# Substitutions in an antibody Fv against a Hymenobacteraceae viral A-type inclusion protein

Target sequence, possibly a single domain of the protein: MVGLCACLGCDRGNTVKVEKAPEKTRIDLLKDEVMAKHDSAMAKYGELYIERKRLSQQADSVPESNAALKEKYGESILALIKADDAMMQWMRSYQAPDSLSEDAALQYLQKEKQEIEVIQQQIKTSLAKAKALNLPKK

Starting Fv: VH: QVQLVQSGAEVKKPGASVKVSCKASGYTSTEYIMHWVRQAPGQGLEWIGKIETEDGETHFNQKFEDRATLTVDRSTSTVYMELSSLRSEDTAVYYCAKDKYIYLKYWGQGTTVTVSS VL: DIQMTQSPSSLSASVGDRVTITCRTSGNIETFLAWYQQKPGKAPKLLIYNAFFRADAVPSRFSGSGSGTDYTLTISSLQPEDFATYYCQHTFVPPWTFGGGTKVEIK

This is the structural model for those sequences.
């Protein structure tokens, strides 16, 4: 428990008497942001699998004479696979930057935040395209 | 430490609405997913739905889609669940829960809602 | 929607017994499964996540296994404090449904 601000890396810019719980560092805040984006992306992860399976099955029913529709199915399936791969690759490579200097940890976390944001959008975009694609009704 | 504190017990008549609050504290991100789960007396857990607080996107169990509303006030870190057209079958304890790695790690204390004439 | 069928709905066992609870799913959930313990009057407590991993401070007598559509929670040596109801849940696609629960009673 810290009575006055004991964190040498915290720069508040003004005088503040604080007798509350310890403030989170900028590194802790950024870790929380990265993790929140990871959780949001992962909450949609299973939908990539379900849509890929649905589209693969439907693509088998597209007549050979409708080459344009077959191509749309192939493009959507590939986008789902790429989103899946990007998410898995990010998760395999991400490590909390506990052994880095403050400046290096902040740089790393900002980069990782940008990368997970791109992946989050890729998941959303590929799912939206997939859900818009369906066989004509009978 | 992450804490979820819910509003107090409610007694309602059939046909009314109830709005339960869940205030989150102990974490710094304003982007998170809040879930709502209920449990009728002597029964199992029933997932109601979730809200992503960054953009307000929601998903519901189809059973509740017509009657449930989830909202968030980001300035107070408070999520609200409103259930309308209440029936006696809606008598239950209502929980908010926050995920960690997409699993419900943190739970509120529960809010008892009693629907009776 | 992916349905969760949990069995048995209840069981009675003695301290020291090995207890096995199963959860079957109507579709492949790719190990996106959690187990919860709930004691009377309390909120559920996360025990196992991602089918296999114990949450913080969960005793090693609790273990999870399974794949695809079949998952199991095992308590290797039942203790008096394990009297509770246990629930599985998937988090693969919304809705994130729960199993019907298994009430474990200690004789």
């Amino acid at each position: 428990m810290v009575g006055l601000c004991a964190c040498l890396g915290c720069d508040r810019g003004n005088t503040v008497k604080v007798e509350k719980a310890p403030e989170k560092t900028r590194i802790d805040l950024l870790k929380d942001e990265v993790m929140a984006k990871h959780d949001s992306a992962m909450a949609k992860y299973g939908e990539l699998y379900i849509e890929r399976k649905r589209l693969s099955q439907q693509a088998d029913s597209v007549p050979e004479s409708n080459a344009a529709l077959k191509e749309k199915y192939g493009e959507s399936i590939l986008a789902l696979i790429k989103a899946d791969d990007a998410m898995m690759q990010w998760m395999r490579s991400y490590q909390a930057p506990d052994s880095l200097s403050e400046d290096a940890a902040l740089q790393y976390l900002q980069k990782e935040k940008q990368e997970i944001e791109v992946i989050q959008q890729q998941i959303k975009t590929s799912l939206a395209k997939a859900k818009a694609l369906n066989l004509p009704k009978k | 430490q992450v804490q979820l504190v819910q509003s107090g017990a409610e007694v309602k008549k059939p046909g009314a609405s109830v709005k339960v609050s869940c205030k989150a504290s102990g974490y710094t991100s304003t982007e998170y997913i809040m879930h709502w789960v209920r449990q009728a007396p002597g029964q199992g857990l029933e997932w109601i739905g979730k809200i992503e607080t960054e953009d307000g996107e929601t998903h519901f169990n189809q059973k509740f889609e017509d009657r449930a509303t989830l909202t968030v006030d980001r300035s107070t870190s408070t999520v609200y669940m409103e259930l309308s057209s209440l029936r006696s079958e809606d008598t239950a304890v209502y929980y908010c829960a926050k995920d960690k790695y997409i699993y419900l790690k943190y739970w509120g204390q529960g809010t008892t809602v009693t629907v009776s004439s | 929607d992916i349905q969760m069928t949990q069995s048995p709905s209840s069981l009675s066992a003695s301290v020291g017994d090995r207890v096995t609870i199963t959860c079957r799913t109507s579709g492949n959930i790719e190990t996106f499964l959690a187990w919860y313990q709930q004691k009377p009057g309390k909120a559920p407590k996360l025990l196992i996540y991602n089918a296999f991993f114990r949450a913080d401070a969960v005793p090693s007598r609790f273990s999870g296994s399974g794949s695809g559509t079949d998952y199991t929670l095992t308590i290797s040596s039942l203790q008096p404090e394990d009297f509770a109801t246990y629930y599985c849940q998937h988090t693969f696609v919304p809705p994130w449904t729960f199993g019907g629960g298994t009430k474990v009673e200690i004789k």

The starting Fv was modelled on a helical stretch of this viral A-type inclusion protein, roughly Asp32 to Tyr49. Acidic heavy-chain residues paired with target Lys37, Lys44 and the more distant Lys124. CDR-H3 lay against target Met35, Met42 and Ala43, while the light chain covered Met42 to Tyr49.

Residues are numbered sequentially along each chain, not by an antibody scheme. All structures and outcomes were computed, and none was checked by experiment.

## Step 1. Heavy-chain T28Y and Y101K, light-chain F92V

These three substitutions were predicted to be damaging, and the starting design remained the current lead. In it, heavy-chain Thr28 (CDR-H1) touched target Lys24 and hydrogen-bonded to Asp32, heavy-chain Tyr101 (CDR-H3) rested on Met35, and light-chain Phe92 (CDR-L3) covered Gly46 and Tyr49. The variant could not be placed reliably. Losing two aromatic rings may have cost nonpolar contact, but no substitution was isolated.

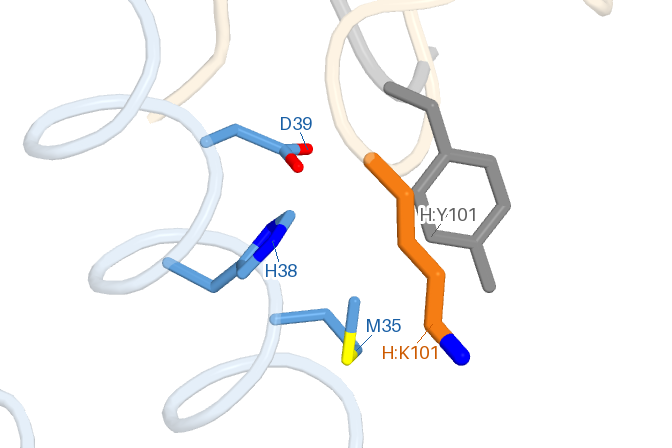
Heavy-chain Y101K near target Met35, His38 and Asp39, with the old side chain gray, the new one orange and target residues blue. Throughout, dashed lines are the polar contacts of just the one model drawn; only those that persist from model to model count as bonds in the text.

## Step 2. Heavy-chain E52L

Predicted affinity fell with E52L alone. Heavy-chain Glu52, in CDR-H2, had made a hydrogen bond to target Ser40 and a salt bridge with Lys44. Leucine can form neither, which probably explained why the variant had no dependable binding mode.

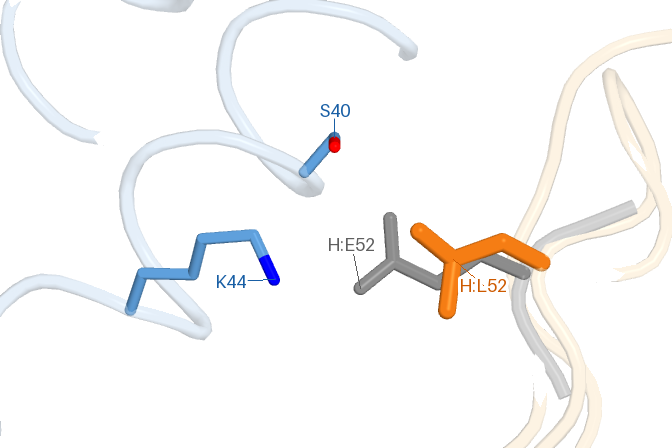
Heavy-chain E52L, overlaid on the earlier pose, beside target Ser40 and Lys44.

## Step 3. Heavy-chain I33F, light-chain F32W

Enlarging both side chains lowered predicted affinity. Heavy-chain Ile33 (CDR-H1) had grazed target Asp39, Ser40 and Ala43, and light-chain Phe32 (CDR-L1) had lain against Met42 and Tyr45. Crowding at either position was plausible, although the variant's placement was too uncertain to show it.

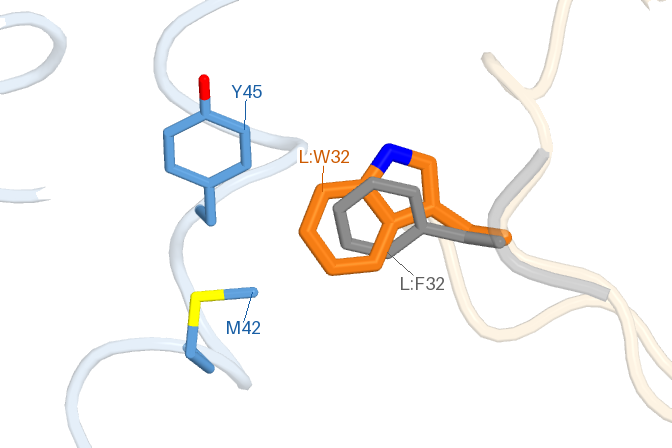
Light-chain F32W, superimposed on the earlier pose, with target Met42 and Tyr45.

## Step 4. Heavy-chain E31I and K100E, light-chain E30L

This combination was predicted to be advantageous and became the current lead. In CDR-H1, heavy-chain position 31 gave up a salt bridge with target Lys37, and the new isoleucine packed against Ala36. Heavy-chain position 100 (CDR-H3) only brushed Asp39 with either charge. In CDR-L1, light-chain Leu30 reached target Tyr49, whereas the glutamate had lacked a stable partner. The new hydrophobic contacts may together have outweighed the lost ion pair.

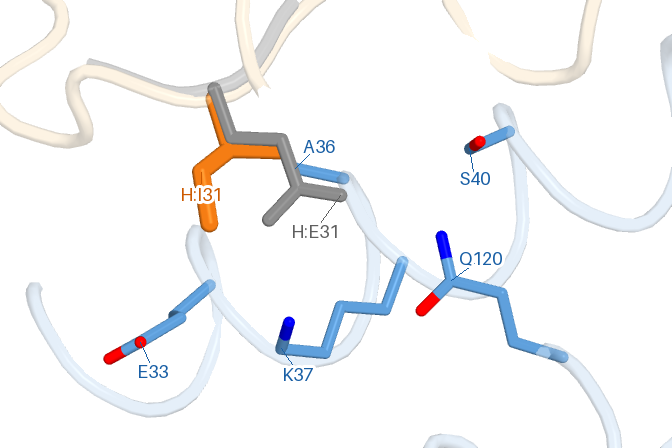
Heavy-chain E31I among target Glu33, Ala36, Lys37 and Ser40.

## Step 5. Heavy-chain G26S, light-chain F92W and V93I

With these substitutions, predicted affinity fell sharply. The backbone of heavy-chain Gly26 (CDR-H1) had hydrogen-bonded to target Lys24. Light-chain Phe92 had covered target Gly46, Tyr49 and Ile50, with light-chain Val93 against Gly46 and Glu47. No credible complex emerged, perhaps because the close approach at Gly46 left little room for larger side chains.

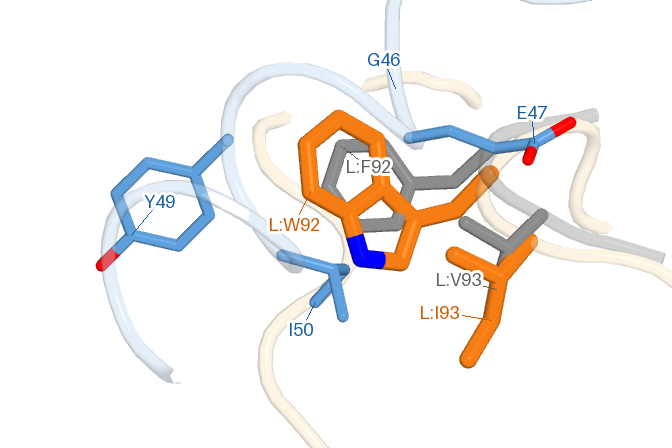
Light-chain F92W and V93I facing target Gly46, Glu47, Tyr49 and Ile50.

## Step 6. Heavy-chain D55N

On its own, D55N was predicted to be damaging. Heavy-chain Asp55 (CDR-H2) had formed a salt bridge with target Lys124, and the variant lacked a well-defined pose. Asparagine is nearly the same size but neutral, suggesting that the charge mattered in this lead.

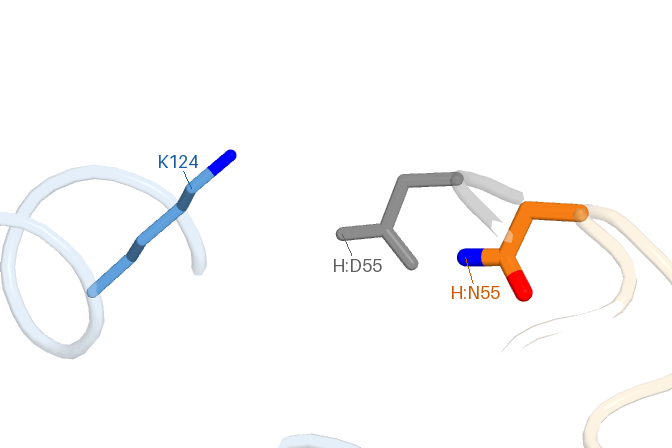
Heavy-chain D55N next to target Lys124.

## Step 7. Heavy-chain S29H, I31D and I33L

These CDR-H1 substitutions brought a large fall in predicted affinity. Heavy-chain Ser29 had touched target Glu33, and heavy-chain Ile31 had sat on Ala36, while heavy-chain Ile33 made only glancing contacts. The variant's contacts could not be trusted, but aspartate seemed a poor match for a methyl group flanked by target acids.

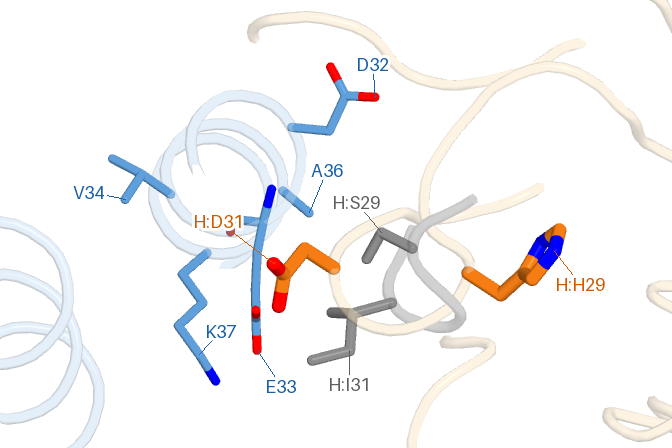
Heavy-chain S29H and I31D, laid onto the earlier pose, near target Asp32, Glu33, Ala36 and Lys37.

## Step 8. Heavy-chain I33A and I102S, light-chain T31R

The set was predicted to be severely damaging. Heavy-chain Ile102 (CDR-H3) had packed against target Asp39, Met42 and Ala43, a patch that heavy-chain Ile33 also skimmed. Light-chain Thr31 (CDR-L1) had no consistent contact. Shortening both isoleucines may have hollowed out the middle of the interface, though no reliable structure was available to confirm this.

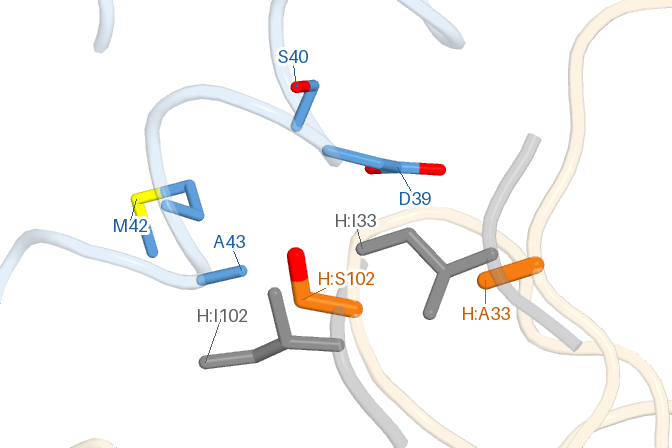
Heavy-chain I102S and I33A over target Asp39, Ser40, Met42 and Ala43.

## Step 9. Heavy-chain I31Q and E52T

Predicted affinity fell steeply for this pair, and its position on the target was unresolved. Glutamine put a polar group where heavy-chain Ile31 had met target Ala36. Threonine, short and neutral, could not replace the salt bridge from heavy-chain Glu52 to Lys44 and may not have reached Ser40. Either loss could have contributed.

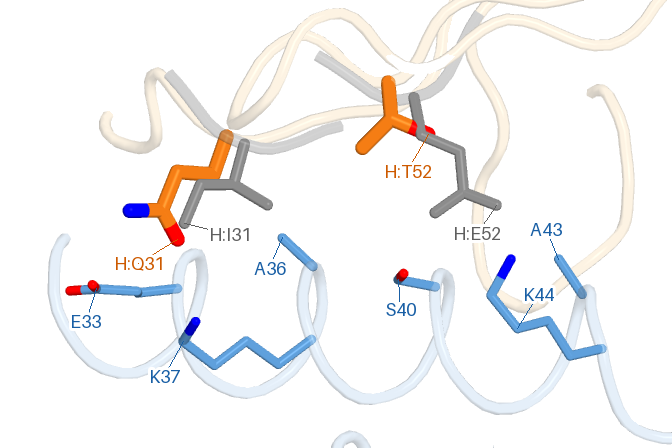
Heavy-chain I31Q and E52T, overlaid on the earlier pose, with target Ala36, Lys37, Ser40 and Lys44.

## Step 10. Heavy-chain E52D, light-chain L30I

These two conservative substitutions were predicted to be highly damaging, leaving no convincing pose. Aspartate kept the charge of heavy-chain Glu52 but was one methylene shorter, possibly too short for target Ser40 and Lys44. Isoleucine branches nearer the backbone than light-chain Leu30 and may have fitted target Tyr49 less well. The two effects could not be separated.

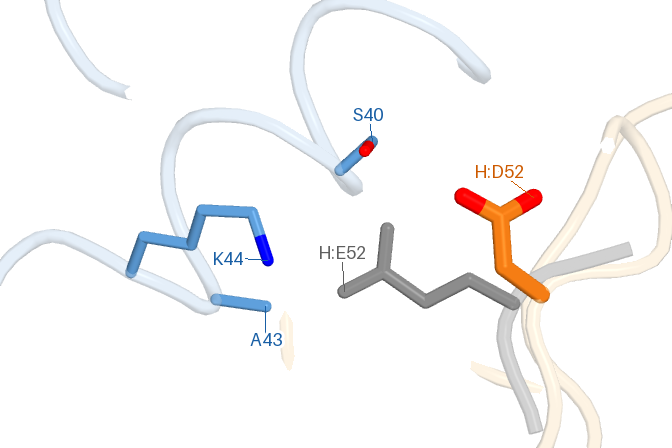
Heavy-chain E52D, placed on the earlier pose, beside target Ser40, Ala43 and Lys44.

## Step 11. Heavy-chain S29T and D99T

Predicted affinity rose with the two threonines, and both were carried forward. Heavy-chain Thr29 contacted target Asp32, where serine had touched Glu33. Heavy-chain Asp99 (CDR-H3) had sat close to target Asp39, whereas threonine made no persistent contact, so relief of charge repulsion was a likely contributor. Elsewhere, heavy-chain Ile31 gained contact with target Glu33, and heavy-chain Tyr101 with Met42.

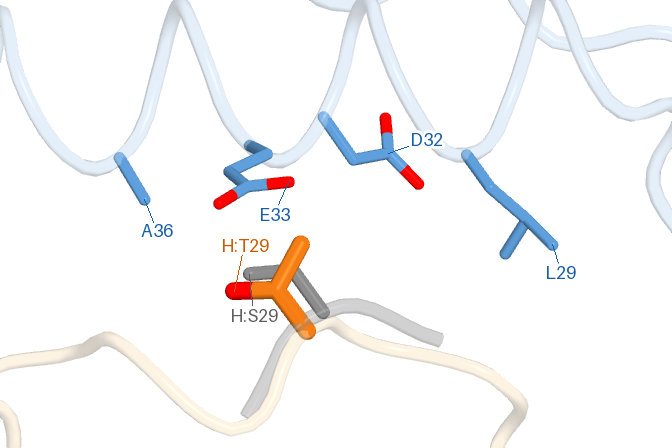
Heavy-chain S29T near target Leu29, Asp32, Glu33 and Ala36.

## Step 12. Heavy-chain I31D and G56D, light-chain T31R

Introducing these three charges was predicted to be damaging. Heavy-chain Ile31 had packed against target Glu33 and Ala36, but aspartate scarcely reached Ala36. Heavy-chain position 56 (CDR-H2) and light-chain position 31 had no regular partner before or after. Lost packing at heavy-chain position 31 was the most visible candidate cause, consistent with steps 7 and 9.

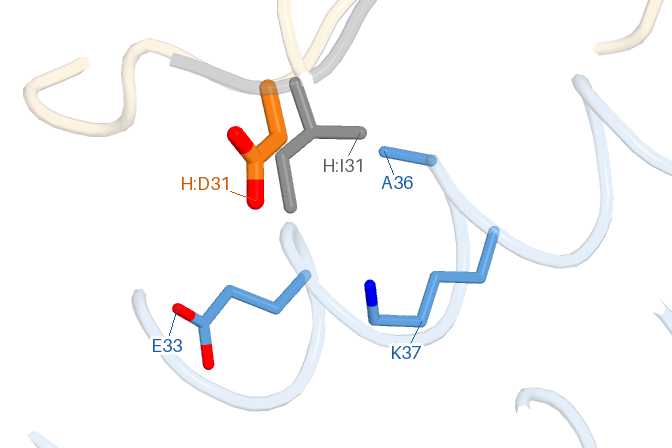
Heavy-chain I31D opposite target Glu33, Ala36 and Lys37.

## Step 13. Heavy-chain Y27N, I31V and I102S

Predicted affinity fell with these smaller side chains. Heavy-chain Asn27 (CDR-H1) only grazed target Lys24, on which tyrosine had rested, and heavy-chain Val31 kept Ala36 but lost Glu33. Heavy-chain Ser102 traded packing on Met42 and Ala43 for hydrogen bonds to Asp39.

The pose moved, bringing heavy-chain Ile33 onto target Asp39 and taking heavy-chain Tyr101 from His38 and Met42 to Met35. The new hydrogen bonds apparently did not repay the lost packing.

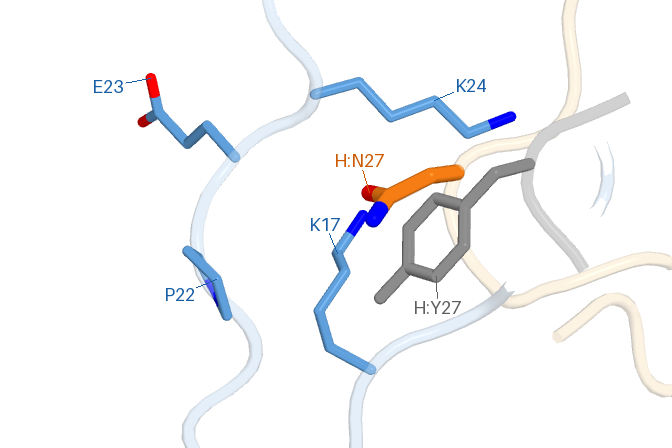
Heavy-chain Y27N with target Lys17, Pro22, Glu23 and Lys24.

## Step 14. Heavy-chain Y101W

The single substitution Y101W was predicted to be advantageous and entered the current lead. Tyrosine had contacted target His38 and Met42, with a backbone hydrogen bond to Asp39. Tryptophan instead lay among Met35, His38, Trp90 and Tyr94, and its broader ring probably filled this largely aromatic patch better.

As the Fv shifted, heavy-chain Thr99 hydrogen-bonded to target Asp39, and heavy-chain Ile33 and Glu100 gained packing on Asp39 and Met35, respectively. Heavy-chain Thr29, Ile31 and Ile102 lost their respective contacts with Asp32, Ala36 and Ala43.

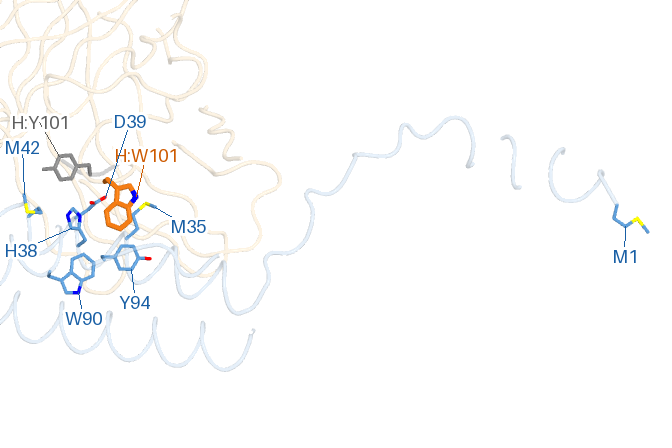
Heavy-chain Y101W among target Met35, His38, Asp39, Met42, Trp90 and Tyr94.

## Step 15. Heavy-chain G26V and T28G, light-chain F52N

Together these raised predicted affinity, and all three were kept. Faint contacts moved from target Ala21 to Pro22 at heavy-chain position 26, and from Lys24 to Leu29 at heavy-chain position 28. Light-chain position 52 (CDR-L2) had no lasting contact in either form. The pose shifted, and heavy-chain Tyr27 lost its packing on Lys24. These contacts did not explain the gain.

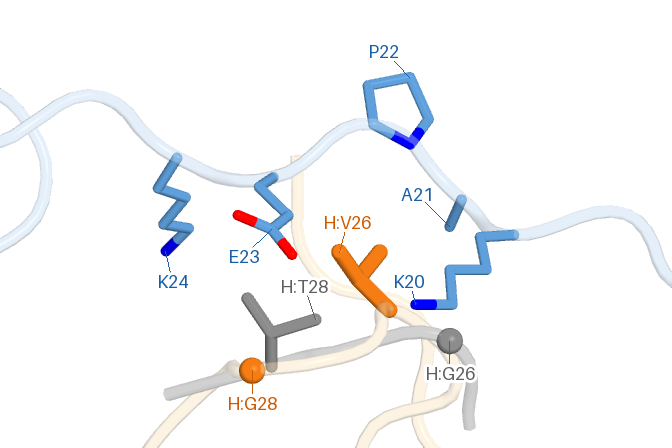
Heavy-chain G26V and T28G beside the target stretch from Lys20 to Lys24.

## Step 16. Heavy-chain I33V and I102Y, light-chain F92S

A large drop in predicted affinity followed these substitutions. Heavy-chain Ile33 had packed against target Ala36, Asp39 and Ser40, whereas valine merely brushed Ala43. Heavy-chain Tyr102 kept Met42 and reached Tyr45, but lost isoleucine's packing and backbone hydrogen bond at Asp39. Light-chain Ser92 retained none of phenylalanine's contacts with Gly46, Tyr49 and Ile50.

In the altered pose, light-chain Phe32 gained target Met88, and heavy-chain Glu54 left the like-charged Glu33. However, heavy-chain Tyr32 lost contact with Glu33, and heavy-chain Glu52 lost its bond to Ser40. The losses across both chains probably outweighed the gains.

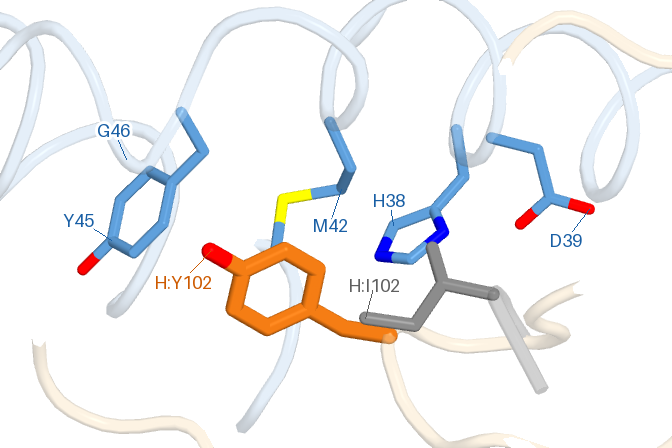
Heavy-chain I102Y near target His38, Asp39, Met42, Tyr45 and Gly46.

## The resulting design

The step 15 lead was the best overall, with a predicted interface far better than the starting one. It carried heavy-chain G26V, T28G, S29T, E31I, D99T, K100E and Y101W, plus light-chain E30L and F52N, and its complex was modelled with confidence.

Final Fv: VH: QVQLVQSGAEVKKPGASVKVSCKASVYGTTIYIMHWVRQAPGQGLEWIGKIETEDGETHFNQKFEDRATLTVDRSTSTVYMELSSLRSEDTAVYYCAKTEWIYLKYWGQGTTVTVSS VL: DIQMTQSPSSLSASVGDRVTITCRTSGNILTFLAWYQQKPGKAPKLLIYNANFRADAVPSRFSGSGSGTDYTLTISSLQPEDFATYYCQHTFVPPWTFGGGTKVEIK

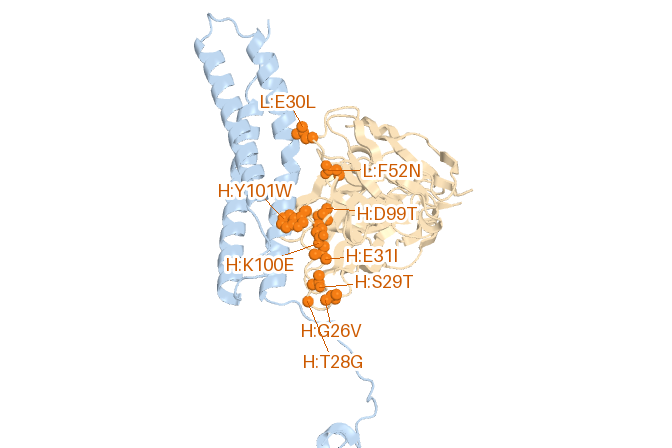
The whole final complex, with the target pale blue, the binder pale orange and side chains that differ from the start as orange spheres.

## What the predictions favored for this target

At the center, the predictions favored tryptophan at heavy-chain position 101, against target Met35, His38, Trp90 and Tyr94. This was the only gain traced to one substitution. Around target Asp39, the favored design had isoleucines at heavy-chain positions 33 and 102 and a neutral hydrogen-bonding threonine at 99.

In CDR-H2, they favored heavy-chain Glu52, which reached target Ser40, while heavy-chain Glu54, never varied, paired with Lys37. Heavy-chain Asp55 was preferred to asparagine, although its Lys124 bridge was not among the final contacts.

Along target Met42 to Ile50, they favored a hydrophobic surface of light-chain Leu30, Phe32, Phe92 and Val93, with light-chain Asn28 hydrogen-bonding to Tyr49.

The predictions argued against shortening or neutralizing heavy-chain Glu52, placing polar residues at heavy-chain position 31 or an acid at 99, and resizing heavy-chain Ile33, Ile102 or the two contacting light-chain phenylalanines. Most of these cautions came from combined substitutions and remained tentative for any single position.